Interviewer: The target is a DM2 domain-containing protein from Pseudomonadota.

Target sequence: MAEVKKARGGLSRPLTASPELAAIVGADPLPRSSVVSKLWDHIRSNSLQDPANKREINCDDKMKAVMGKDRVSMFEMNKLLSAHLK

Starting minibinder: SARREFRSHVRYVRAAIRRFERTGEISTRTVREIDRRIQRMSRLAKRHPEFEDTQVFWLKRFSEVISWLHQQ

A model of the two together, with the target as the first chain:
């Protein structure tokens, strides 16, 4: 049976990035969607997507500081991102 | 036909994400189907570069949905 998932908290609530994440997205509080958008800007501008599977991210040094590993899927990236936003 | 197939995936993904934005809810089955459709869009974009910008746009929107589901 399919589980229904719900978004929690305010959708526009500003969140503060950890120092590691702020190196990518800035230190100013931002809604989560804006953080994710800026993270993708970084991923695209630095060509971090695996060309054979664009859901896979080959982390650069800044991304490794946030993700704790060299390679993450976009699903794993968004899961790990929560530890860096308050 | 490649264009028709690609547009069919876009229509599904757009409708599913818009419904989530209105309701705040999405089933795991729908999440998996969006993922499958995004993958098909990616394969088409490899053969048809004119689809790439649209595929990237919807990949980013899907990533935002996944992130919202993980917030506290």
């Amino acid at each position: 049976m399919a589980e229904v998932k719900k978004a929690r908290g305010g959708l526009s609530r500003p969140l503060t990035a950890s120092p590691e994440l702020a190196a990518i997205v800035g230190a100013d509080p931002l809604p989560r969607s804006s953080v994710v958008s800026k993270l993708w800007d970084h991923i695209r501008s630095n060509s971090l997507q695996d060309p054979a599977n664009k859901r896979e991210i080959n982390c650069d040094d800044k991304m490794k500081a946030v993700m704790g590993k060299d390679r993450v899927s976009m699903f794993e990236m968004n899961k790990l991102l929560s530890a860096h936003l308050k | 036909s490649a264009r028709r197939e690609f547009r069919s995936h876009v229509r599904y993904v757009r409708a599913a994400i818009r419904r989530f934005e209105r309701t705040g809810e999405i089933s795991t089955r729908t999440v998996r189907e969006i993922d499958r459709r995004i993958q098909r869009m990616s394969r088409l974009a490899k053969r048809h570069p004119e689809f790439e910008d649209t595929q990237v746009f919807w990949l980013k929107r899907f990533s935002e949905v996944i992130s919202w589901l993980h917030q506290q």

Designer: Every structure and every effect on binding here is a computational prediction, not a measurement.

Interviewer: In the first trial, does the Q39Y variant gain or lose affinity?

Designer: Neither; predicted affinity is conserved. In binder helix 2, Gln39 hydrogen-bonds to and rests against target Arg55. Tyrosine keeps only the packing, so that bond seems dispensable. The starting design remains the incumbent, our best so far.

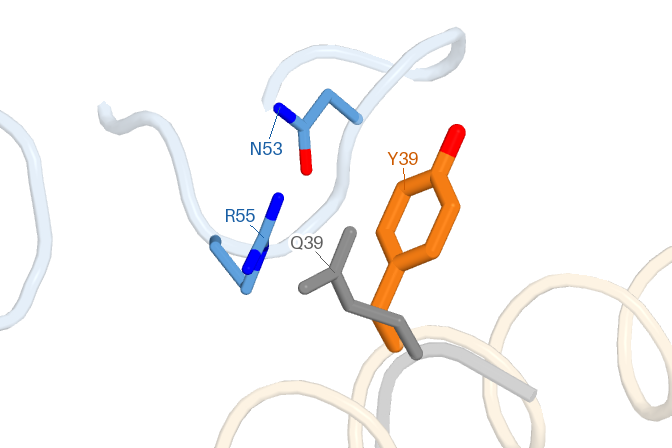
Q39Y beside target Asn53 and Arg55, with the old side chain gray, the new one orange and target residues blue. Only one of the repeated predictions is pictured each time, with dashes for its possible hydrogen bonds; the text follows the consensus of the predictions, so the two can differ.

Interviewer: Does W68L strengthen the binder's hold?

Designer: Yes, predicted binding is far stronger. Trp68, in binder helix 3, lies against target Leu11, Arg32 and Ser33. Leucine keeps the hydrophobic Leu11 contact, and neighbouring Ser67 gains a hydrogen bond to target Asn78. The smaller side chain may let the helix seat better. This variant becomes the incumbent.

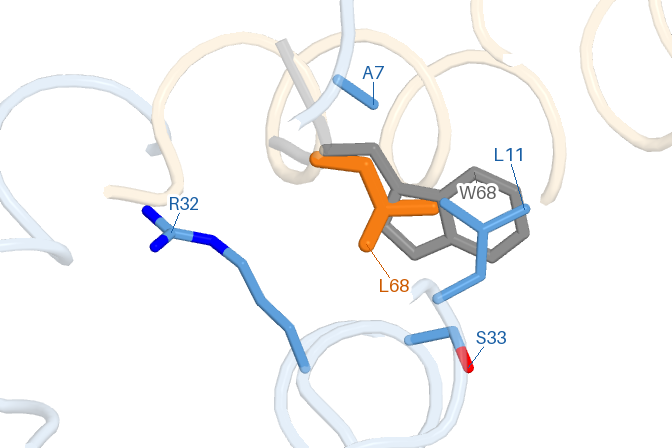
W68L with target Ala7, Leu11, Arg32 and Ser33.

Interviewer: What does E64I do to affinity?

Designer: Nothing meaningful, by prediction. Isoleucine meets target Ser33 and Val36 from helix 3 just as glutamate does, suggesting the charge is unnecessary. The incumbent stays.

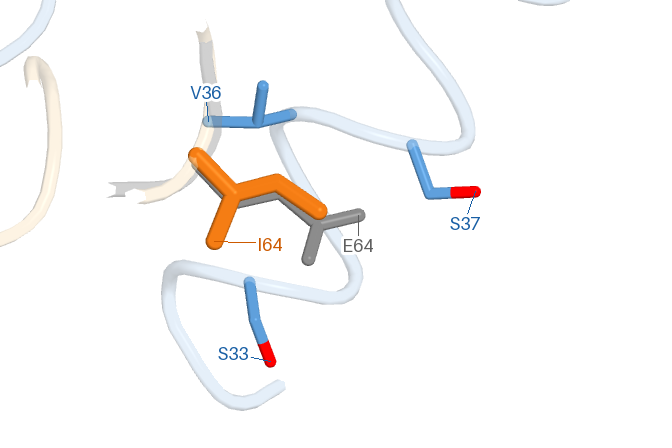
E64I with target Ser33, Val36 and Ser37.

Interviewer: Any binding benefit from H70A?

Designer: None; it's a large predicted liability. His70, ending binder helix 3, contacts target Asn78 and Lys79, while its backbone hydrogen-bonds to Ser82. Alanine retains only Lys79, and the binder's tail loses bonds to target Gly10 and Arg13. A methyl group is probably too small to support this end.

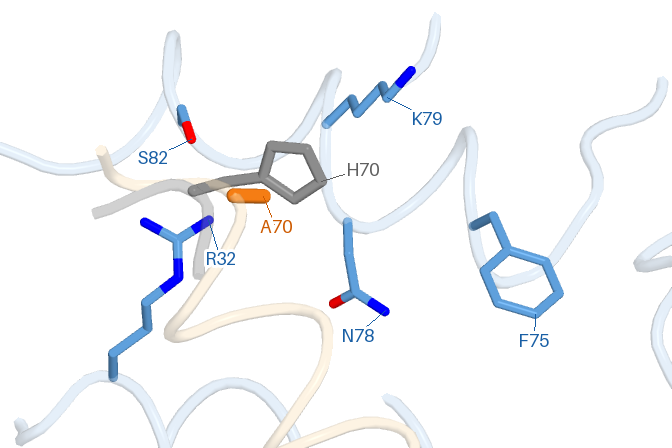
H70A with target Asn78, Lys79 and Ser82.

Interviewer: Does the S67M variant gain or lose affinity?

Designer: It loses a great deal of predicted affinity. Ser67, in binder helix 3, nestles against target Arg32 and Asn78 and hydrogen-bonds to both. The mutant cannot be placed reliably, so its contacts are unknown, but a long nonpolar side chain plausibly crowds this polar spot.

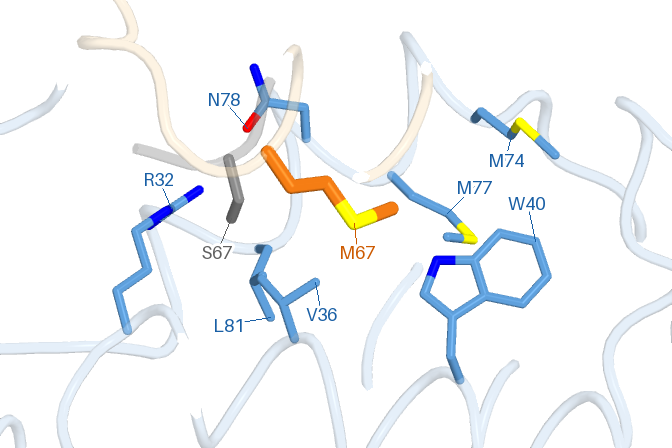
S67M with target residues including Arg32, Val36 and Asn78.

Interviewer: Does H70N tighten the hold on the target?

Designer: No, modelled binding gets weaker. Asparagine preserves the contact with target Lys79 and the bond to Ser82 but loses the packing against Asn78. It may fill this site less well than histidine's ring.

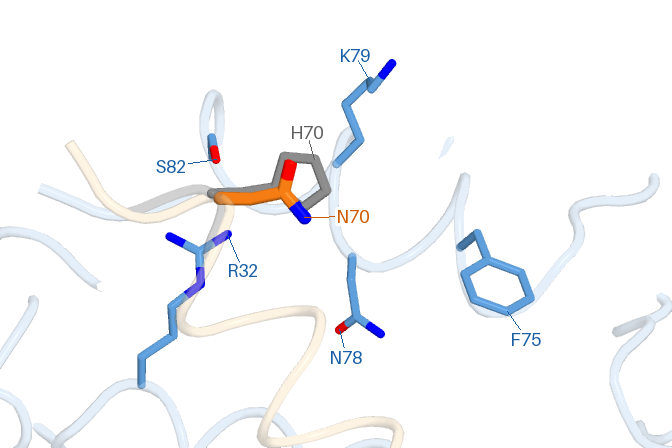
H70N with target Asn78, Lys79 and Ser82.

Interviewer: What does H70E do to affinity?

Designer: It lowers predicted affinity. Glutamate keeps histidine's contacts with target Asn78, Lys79 and Ser82, so those don't explain the drop, though binder Gln72 loses its bond to target Arg13. Histidine's particular shape may matter, and the incumbent keeps it.

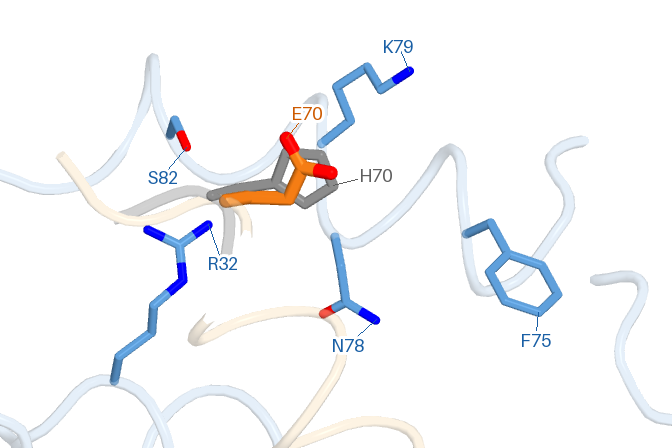
H70E with target Asn78, Lys79 and Ser82.

Interviewer: Is there any benefit from I26Y?

Designer: None; the predicted cost is large. In the binder's strand, either residue pairs backbone to backbone with target Lys5. Tyrosine also leans on that lysine, while binder Thr28 and Leu69 lose their packing against it. The ring may displace its neighbours.

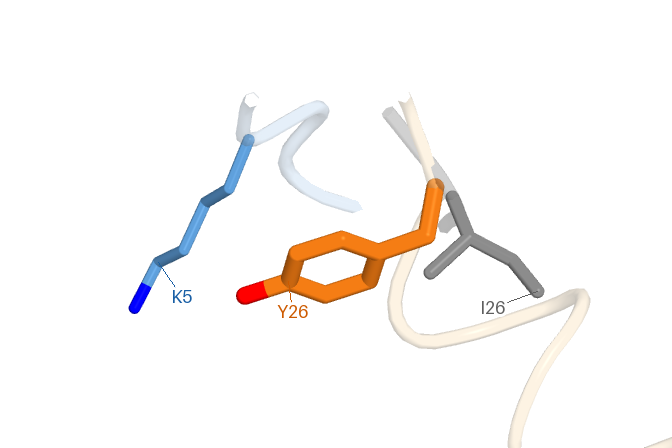
I26Y beside target Lys5.

Interviewer: Does the V56Q variant gain or lose affinity?

Designer: It gains predicted affinity. Val56, in binder helix 3, rests against target Arg44. Glutamine keeps that contact and adds a hydrogen bond to target Gln49, so a longer, polar side chain seems to suit this polar patch. Binder Glu52 also switches its salt bridge from target Arg44 to Lys54, and binder Lys60 gains a bond to target Ser37. The new incumbent carries W68L and V56Q.

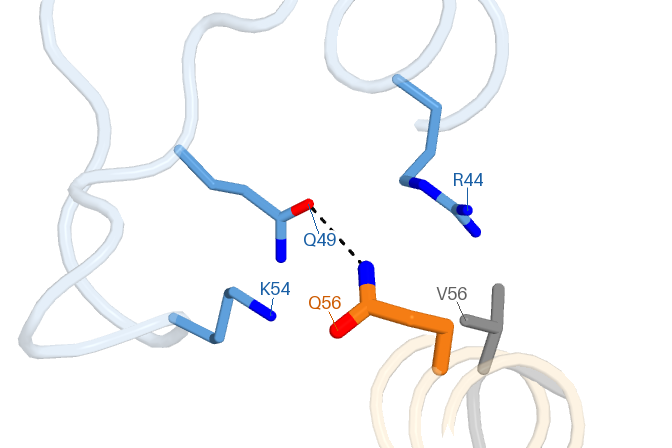
V56Q with target Arg44, Gln49 and Lys54.

Interviewer: Does T28Q strengthen binding?

Designer: No, predicted binding stays roughly where it was. At the start of binder helix 2, glutamine gives up threonine's side-chain contacts with target Glu3 and Lys5. The bond between its backbone and that of Glu3 survives and may be enough.

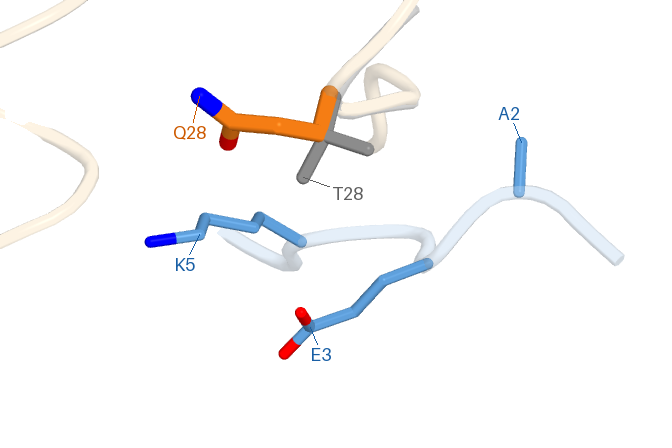
T28Q with target Ala2, Glu3 and Lys5.

Interviewer: What does F62Q do to affinity?

Designer: Computed affinity holds steady. Phe62, in binder helix 3, touches target Met74 and Phe75, whereas glutamine touches only Met74. The contact between aromatic rings appears expendable.

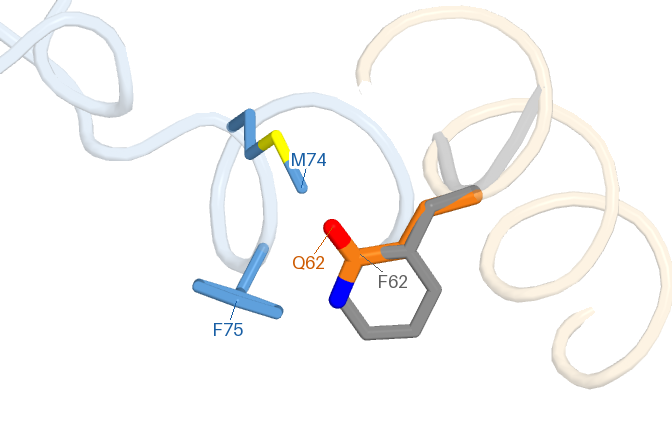
F62Q with target Met74 and Phe75.

Interviewer: Any binding benefit from E21P?

Designer: No benefit and no harm are predicted. Either residue only grazes target Leu11 from binder helix 1. Proline often disrupts helices, but may be tolerated this near the helix's end.

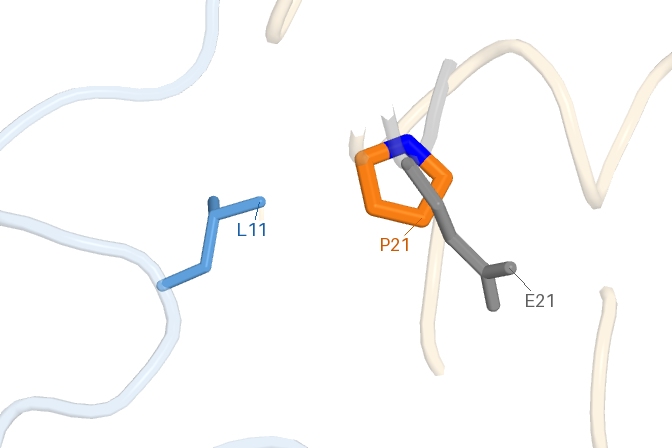
E21P beside target Leu11.

Interviewer: Does the E21D variant gain or lose affinity?

Designer: Neither, by prediction. Aspartate keeps the charge on a shorter side chain and likewise just brushes target Leu11, consistent with a peripheral position.

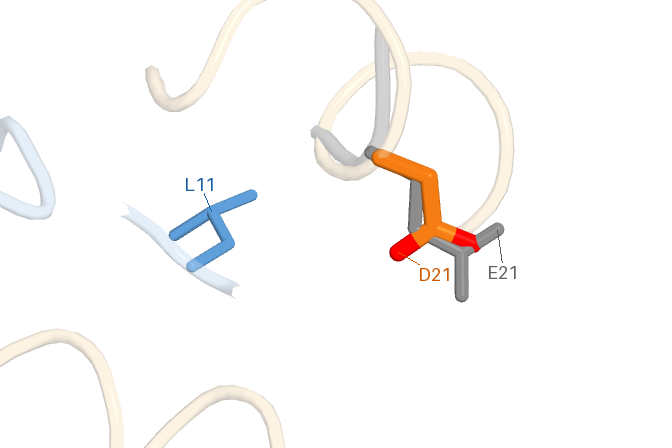
E21D beside target Leu11.

Interviewer: Does S63M strengthen the binder's grip?

Designer: No, predicted binding gets much weaker. Ser63, in binder helix 3, hydrogen-bonds to target Trp40 and Asn78. Methionine trades those bonds for packing against target Val36, Trp40 and Met74, and binder Ser67 loses a bond to target Arg32. The added hydrophobic contact apparently cannot replace that polar network.

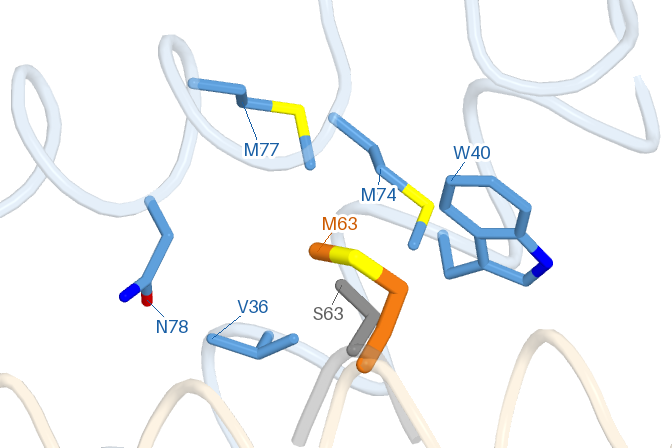
S63M with target Val36, Trp40, Met74 and Asn78.

Interviewer: What does S27T do to affinity?

Designer: Nothing meaningful is predicted. Ser27, in the binder's strand, skims target Ala2, Glu3 and Val4. Threonine's extra methyl may help it settle against Ala2, while binder Thr28 loses a hydrogen bond to target Glu3. The incumbent stands.

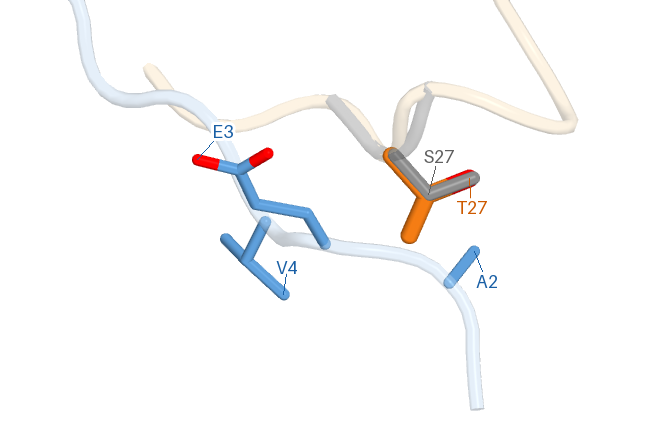
S27T with target Ala2, Glu3 and Val4.

Interviewer: Does Q72N bring any benefit?

Designer: Neither benefit nor harm is expected. The binder's terminal residue bonds to target Arg13 through its own backbone, and shortening the side chain leaves that intact.

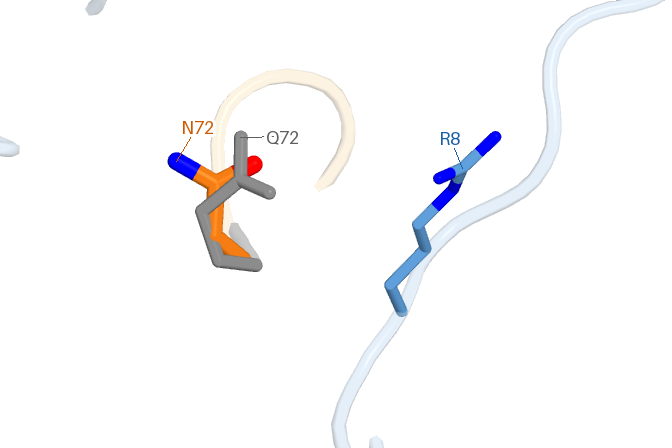
Q72N beside target Arg8.

Interviewer: Does the D35G variant gain or lose affinity?

Designer: Neither; modelled affinity is conserved. Asp35, in binder helix 2, forms a salt bridge with target Arg55, and glycine offers a backbone hydrogen bond instead. Perhaps that compensates, or the bridge contributes little. The mutation isn't carried forward.

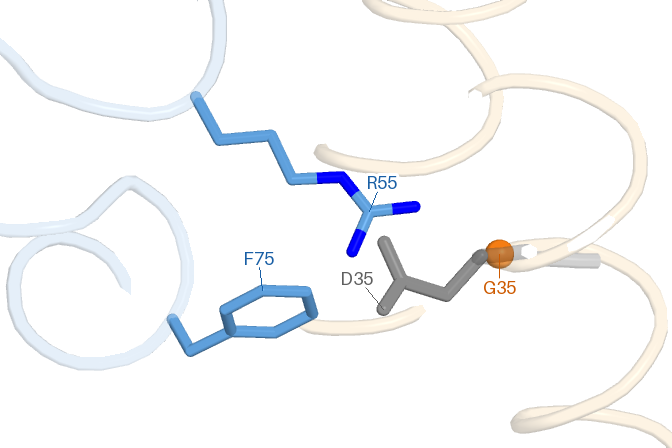
D35G with target Arg55 and Phe75.

Interviewer: Does Q71F strengthen binding?

Designer: No, it sharply weakens predicted binding. Gln71, in the binder's tail, hydrogen-bonds to the backbone of target Arg8 and Gly10 and lies against Arg32. Phenylalanine has no amide for those bonds and finds no lasting contact. Binder Ser67 also loses its bonds to target Arg32, suggesting the disturbance spreads.

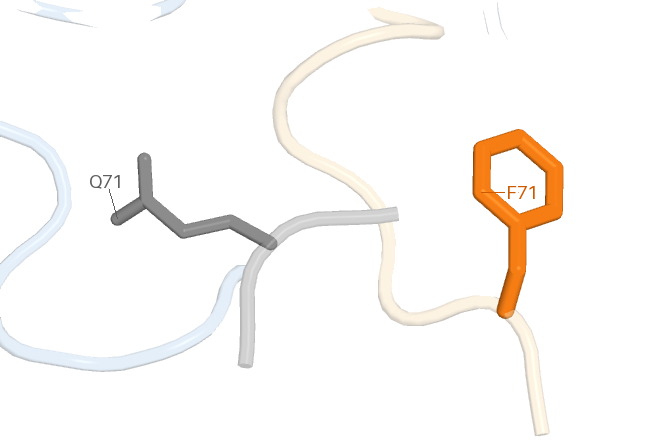
Q71F with the old binder laid onto the new pose, and no target residue close enough to draw.

Interviewer: Which design is best overall?

Designer: The incumbent with mutations W68L and V56Q. It has a confidently modelled interface and is predicted to bind far better than the start.

Its sequence: SARREFRSHVRYVRAAIRRFERTGEISTRTVREIDRRIQRMSRLAKRHPEFEDTQQFWLKRFSEVISLLHQQ

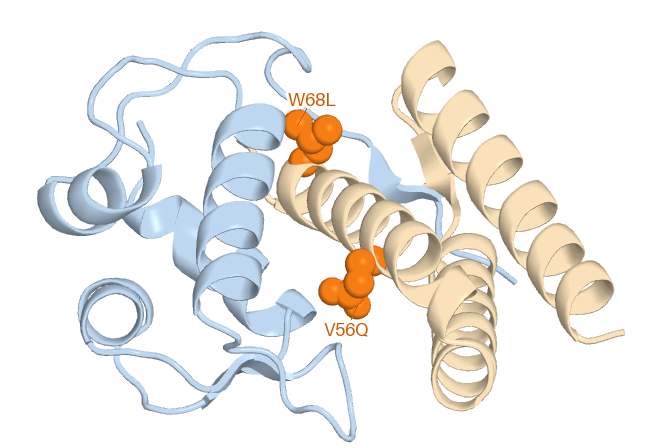
The whole final complex, target pale blue and binder pale orange, with binder Leu68 and Gln56 side chains as orange spheres.

Interviewer: So what does this target want from a binder?

Designer: The predictions favor an interface carried by binder helix 3 and its tail. They prefer small hydrogen-bonding serines at 63 and 67, facing target Trp40, Asn78 and Arg32, with histidine at 70 and a glutamine at 71 that reaches the target's backbone. Position 68 does better with leucine than bulky tryptophan beside target Leu11, and 56 with a polar side chain long enough to reach target Gln49. The binder's strand pairs with the target's around Lys5, with isoleucine preferred to tyrosine at 26.

They disfavor methionine at 63 or 67, the aromatic replacements at 26 and 71, and alanine, asparagine or glutamate at 70. Binder positions 21, 27, 28, 35, 39, 62, 64 and 72 tolerate the individual mutations tried, so a visible contact alone doesn't show that a side chain is needed.